Interviewer: The target is the tRNA-splicing endonuclease of Saccharolobus islandicus.

Target sequence: MVKALLVGSKVLIPNVDESRYIYSNGFYGKAIGISKPKGPKDIIRPLELSLIESVYLAKKGLIKVIDKNGEVLEYEKLYEYSSKIINKFDIMYRVYEDLREKGFIVRSGVKYGADFAVYTLGPGLEHAPYVVIAVDIDEEITPHELLSFGRVSHSTRKRLVLALVDRKSESVRYIMFKWVKM

Starting minibinder: QEIPLLVIEFREKATDEDREEALEEIGEILKEKGFKVKSGKMTLLALERLRDYIDTPEFKEVFKKYNLRVFVEN

Backbone model:
């Protein structure tokens, strides 16, 4: 079980060998100061995890998260902490977990204006991720608002997927929008 | 890896107005099917349930009118 440290809104794996191990098991996190690793052997610095990644890895028993007071945070407490500081945390986490359990590689989508960039093989192994936005399935939307999501995807030529979270059942459903040249 | 995806394909040469009209007509048919649609808004649940009706004549007519492809894929 890998030791990890809660630092504000992020989790740090200080041991480099353990960082490489975690990264190699699913492309989790980002090594500090290394923006474009070509593979696990480039993970030569501590790994930084998002709170979403950290809750998932703690739930799977891969990391043990230690808070600033030296106390172990079980994944339920880390989830609770995370949900208080990230407004969309619960629906983002449901989507993250659902996609990870289905075998996808799930990374930050921030550079695309989205919640996740999702791969089947991994970053550096394929060029065209799915761009995923997590939303509540009960959210009401106009046609105009729906198409505004698509303008970002269309301009980047990525496949936009809305991940629709049903909070009661915790199930996730998916709609993909494509713009096709004719 | 299998996700049953509802896929909605828009043709690039269609205008945004045409796309908005297409989604409005889809919403009106979903309302007739009993889904909550009001003042031009529908829930994302209603839109996702389109998957259950994509082969019906009324939806096929809308898809043809607005040059849409709507299908379920994984």
């Amino acid at each position: 079980m890998v030791k990890a440290l809660l630092v504000g809104s992020k989790v740090l794996i200080p041991n480099v060998d353990e960082s490489r191990y975690i990264y190699s098991n699913g492309f989790y996190g980002k090594a500090i100061g290394i923006s474009k690793p070509k593979g696990p052997k480039d993970i030569i610095r501590p790994l930084e995890l998002s709170l979403i990644e950290s809750v998932y890895l703690a739930k799977k028993g891969l990391i043990k998260v230690i808070d600033k007071n030296g106390e172990v945070l079980e994944y339920e407490k880390l989830y609770e902490y995370s949900s208080k500081i990230i407004n969309k945390f619960d629906i983002m986490y449901r989507v993250y977990e659902d996609l990870r359990e289905k075998g996808f590689i799930v990374r930050s989508g921030v550079k695309y204006g989205a919640d996740f960039a999702v791969y089947t093989l991994g970053p550096g192994l394929e060029h065209a991720p799915y761009v995923v936005i997590a939303v509540d399935i009960d959210e009401e939307i106009t046609p105009h608002e729906l198409l505004s999501f698509g303008r970002v995807s269309h301009s980047t030529r990525k496949r936009l997927v809305l991940a629709l979270v049903d909070r009661k059942s915790e199930s996730v459903r998916y709609i993909m929008f494509k713009w096709v040249k004719m | 890896q299998e996700i049953p995806l509802l896929v909605i394909e828009f043709r690039e040469k269609a205008t945004d107005e045409d796309r908005e009209e297409a989604l409005e007509e889809i919403g009106e048919i979903l309302k007739e099917k009993g889904f909550k649609v009001k003042s031009g808004k529908m829930t994302l649940l209603a839109l996702e349930r389109l998957r259950d009706y994509i082969d019906t004549p009324e939806f096929k007519e809308v898809f043809k009118k607005y040059n849409l492809r709507v299908f379920v894929e994984n």

Designer: Every structure and outcome here is computed, and none is measured.

Interviewer: What do the binder substitutions F10->I and R19->I do together?

Designer: The modelled interface improves slightly, making this variant the baseline for comparison. In the first strand, I10 keeps the backbone hydrogen bonds to target K178 and V180 and the contact with W179, but loses L147. In the first helix, I19 touches target L147, as arginine does, and adds W179. Branched hydrocarbons may suit this nonpolar patch, though the pair leaves their contributions unresolved.

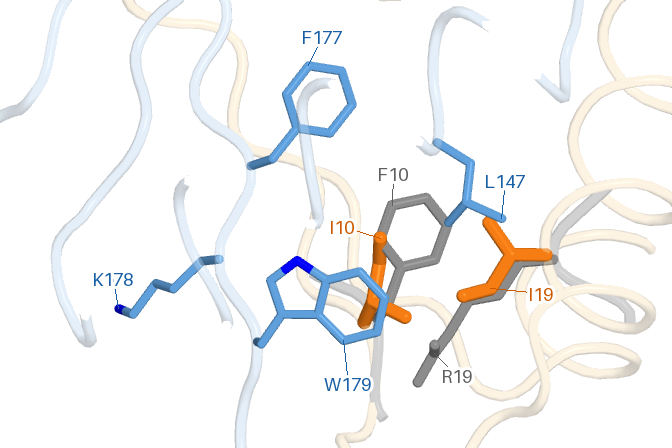
F10->I and R19->I near target L147 and W179, with old side chains gray, new ones orange and target residues blue. Each close-up shows one of several predicted models, with close polar atoms joined by dashes; the discussion ignores those that don't recur across predictions.

Interviewer: What about L23->F with E73->Q?

Designer: The modelled interface holds about level, so the baseline stays. In the first helix, F23 meets the same target residues as leucine, P143 and L146. Position 73, in the second strand, only grazes target M176 either way.

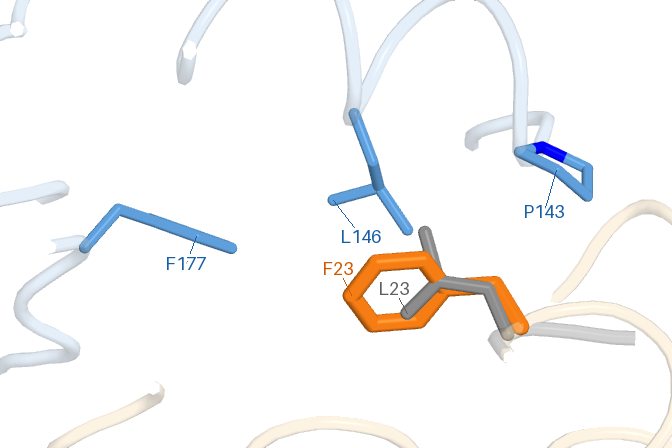
L23->F beside target P143, L146 and F177.

Interviewer: And L23->W?

Designer: The modelled interface deteriorates. Tryptophan keeps target P143 and L146 and reaches I141, but binder L5 and E12 lose contacts along the target strand. Its bulk may shift the binder, costing more than the added contact gives.

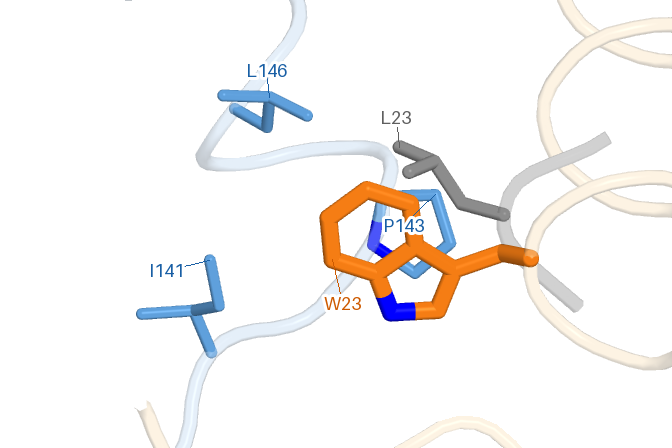
L23->W with target I141, P143 and L146.

Interviewer: What happens with I10->F alone?

Designer: Restoring phenylalanine makes the modelled interface deteriorate. Its backbone bonds and contact with target W179 persist, but neighboring binder E9 and E12 lose packing around V180. With I19 present, isoleucine is preferred, perhaps because it lets the strand sit more closely.

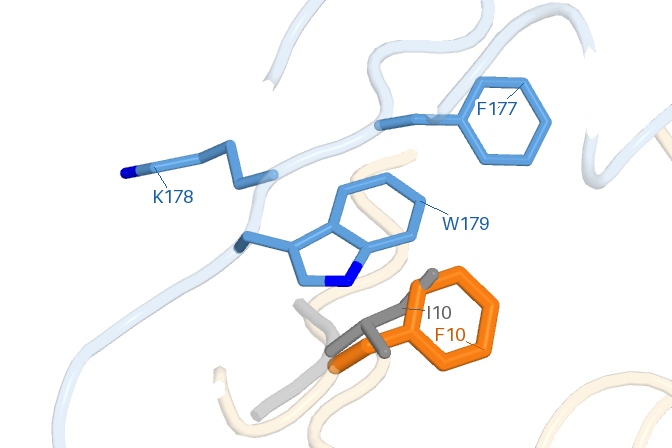
I10->F near target F177, K178 and W179.

Interviewer: How does E20->I fare with L23->F?

Designer: There is little change in the modelled interface, and neither is kept. In the first helix, I20 still lies against target P143, H144 and L147, but lacks glutamate's hydrogen bond to H144. F23 again keeps leucine's partners.

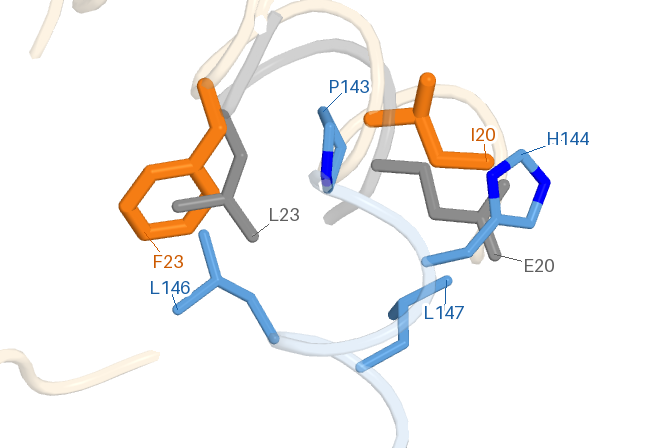
E20->I and L23->F facing target P143, H144, L146 and L147.

Interviewer: What does L45->V do in the second helix?

Designer: The modelled interface deteriorates. Valine, like leucine, touches target I137 and forms a backbone hydrogen bond with it, so local contacts don't explain this. Valine's lower helix propensity could matter, as could distant binder I3 losing target F104 and Y174.

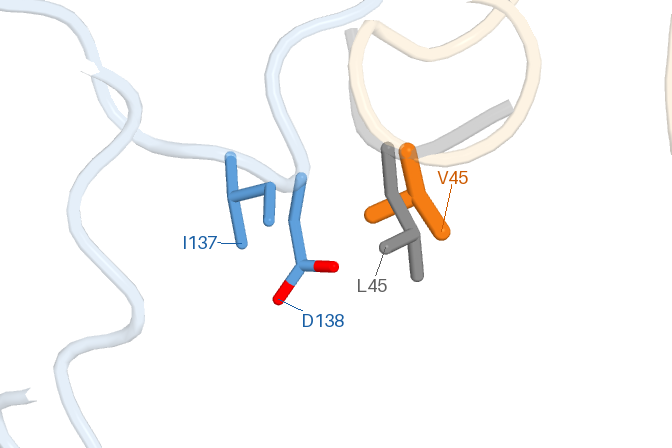
L45->V beside target I137 and D138.

Interviewer: And I10->F combined with L45->D?

Designer: Here too the modelled interface deteriorates. D45 keeps target I137 and adds a salt bridge to R173, while F10 adds target F177. Binder E9 and E12 again lose packing, however. Since I10->F is unfavorable alone, aspartate's own effect is unclear.

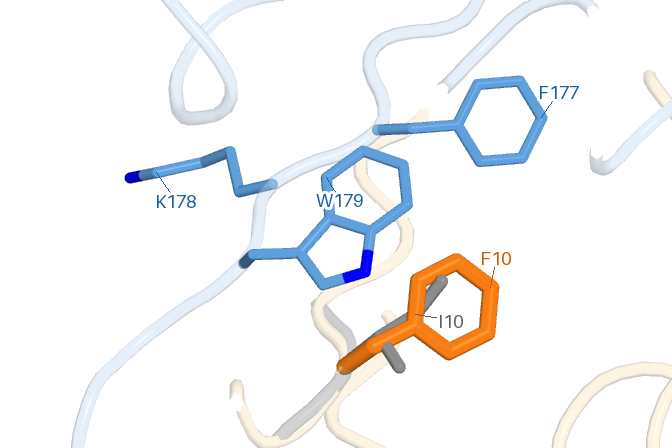
I10->F alongside target F177, K178 and W179.

Interviewer: What comes of E20->L?

Designer: It makes the modelled interface deteriorate. Leucine retains target P143, H144 and L147 but gives up the H144 hydrogen bond. That loss may not be the whole reason, because the variant with I20 and F23 also lacks the bond and holds level.

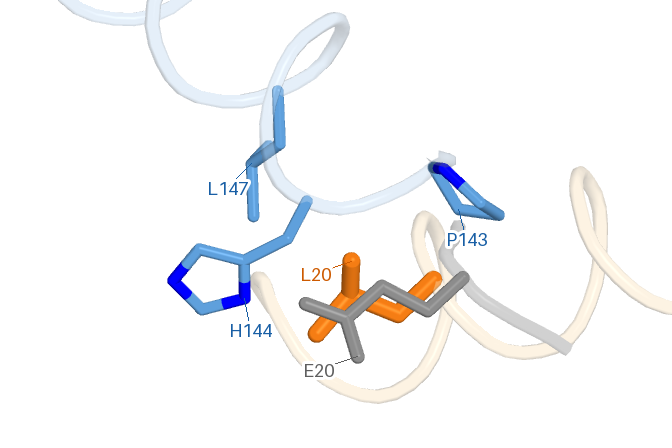
E20->L facing target P143, H144 and L147.

Interviewer: What about I10->D with L44->V?

Designer: The modelled interface deteriorates sharply, and the binder cannot be placed reliably enough to read new contacts. In the baseline, I10 touches target W179, while L44 in the second helix nestles among target V135, I137, I141 and L164. Putting a charge in one nonpolar site and shortening the side chain in another could both be costly.

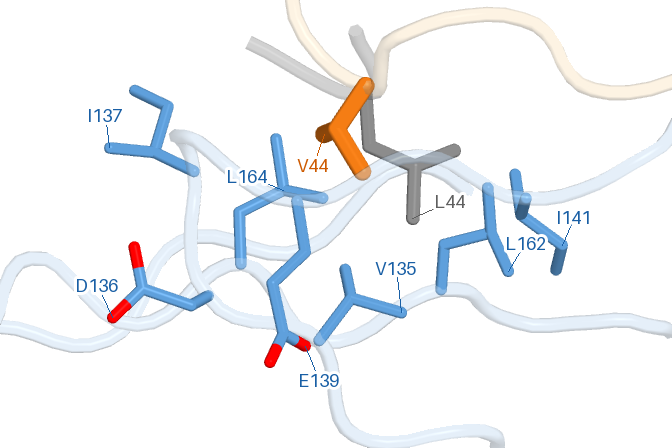
L44->V among target V135, I137, I141 and L164.

Interviewer: How does R11->N fare?

Designer: The modelled interface improves, and N11 joins the baseline. Both side chains at this strand position touch target M182, and binder K13 loses its contact with that residue. The contacts offer no clear explanation for the gain.

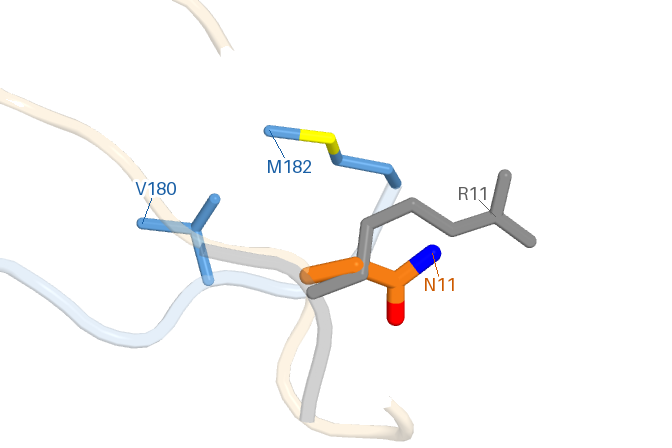
R11->N near target V180 and M182.

Interviewer: And N11->Y with I19->M?

Designer: With this pair, the modelled interface deteriorates. Tyrosine trades target M182 for K181, while methionine keeps isoleucine's contact with L147. Binder R49 also comes near target R173, a possible repulsion. Neither substitution can be blamed alone.

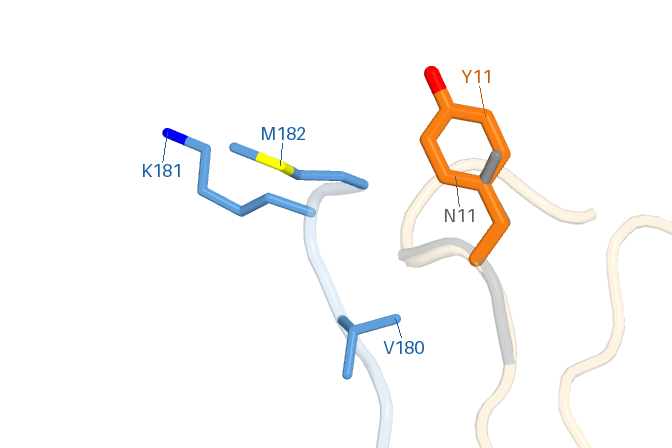
N11->Y with target V180, K181 and M182.

Interviewer: What does D16->W do in the first helix?

Designer: The modelled interface deteriorates slightly. Where aspartate only brushes target L147, tryptophan spreads over L147, G150, R151, H154 and W179. Meanwhile, binder E20 loses target P143 and its hydrogen bond to H144, suggesting that fitting the ring disturbs the next helical turn.

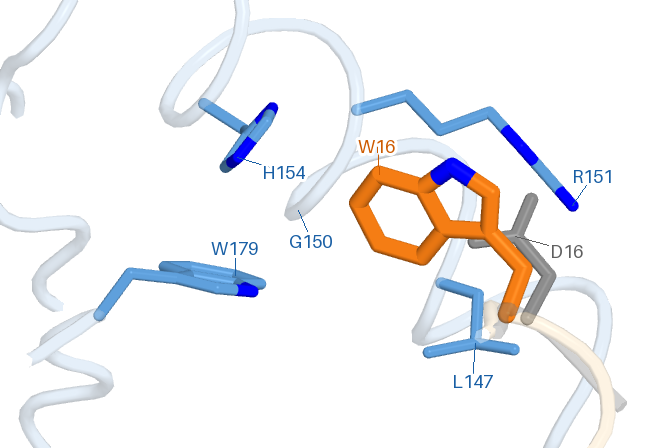
D16->W with target L147, G150, R151, H154 and W179.

Interviewer: What about I3->W with L45->M?

Designer: The modelled interface is about as good as before, so neither carries forward. In the opening loop, W3 keeps target K102, F104 and Y174 and adds L99, Y130 and V161. M45 preserves leucine's contacts with target I137. Losses elsewhere, including binder E20's hold on target H144, may offset the extra packing.

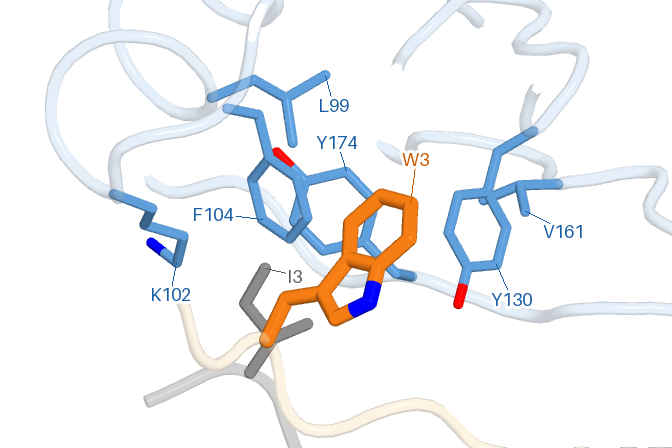
I3->W among target L99, F104, Y130, V161 and Y174.

Interviewer: And Q1->H with L5->A?

Designer: The modelled interface improves, and both enter the baseline. At the binder's tip, H1 keeps target F104 and adds a hydrogen bond to the K102 backbone. In the first strand, A5 retains target Y174 and M176 but loses I175. Binder E2 gains a hydrogen bond to target Y130, and I3 gains L99 and Y130. The opening loop may settle better, though either substitution could be responsible.

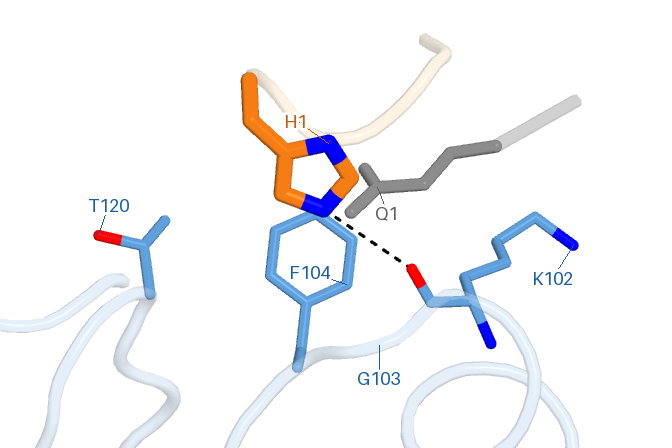
Q1->H near target K102 and F104, with the old binder laid onto the new pose.

Interviewer: What happens with E9->V and I10->A?

Designer: The modelled interface deteriorates, leaving the baseline in place. V9 still touches target K178 and V180 but cannot form glutamate's salt bridge to K178. A10 keeps its backbone bonds but loses target F177 and W179. Strand pairing seems to need side-chain support, although the two losses aren't separated.

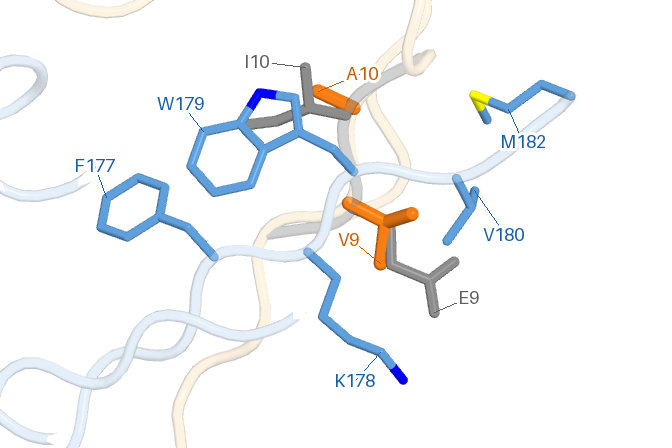
E9->V and I10->A along target F177, K178, W179 and V180.

Interviewer: Which design is best overall?

Designer: The one carrying Q1->H, L5->A, F10->I, R11->N and R19->I. Its modelled interface improves greatly over the start and is confidently predicted.

Its sequence: HEIPALVIEINEKATDEDIEEALEEIGEILKEKGFKVKSGKMTLLALERLRDYIDTPEFKEVFKKYNLRVFVEN

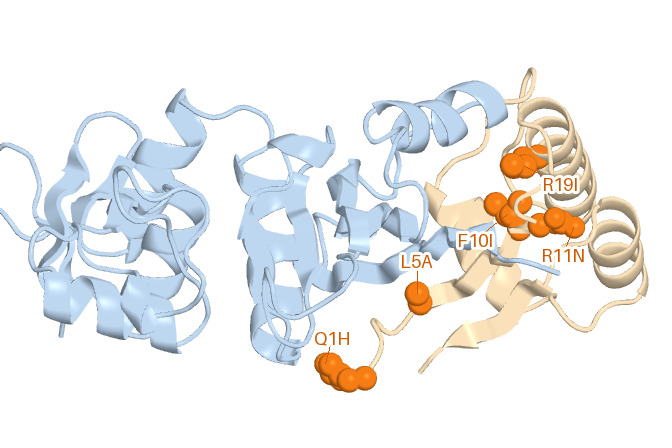
The whole final complex, with the target pale blue, the binder pale orange and side chains that differ from the start as orange spheres.

Interviewer: What does this target want from a binder?

Designer: The predictions favor backbone pairing of binder positions 6, 8, 10 and 12 with target Y174 through V180, and of 42, 44 and 45 with the target's I137 to I141 loop. Aliphatic side chains support this: I10 on target F177 and W179, I19 on L147 and W179, L23 on P143 and L146, and L44 on V135, I141 and L164.

Around that core, the preferred design pairs binder E9, E20 and E48 with target K178, H144 and R173, respectively. The predictions also favor asparagine at binder position 11, and histidine at 1 together with alanine at 5.

They disfavor binder F10, L20, W23 and V45, and especially D10 combined with V44. Tryptophan at 3, 16 or 23 reaches more of the target, yet none of those variants improves the modelled interface.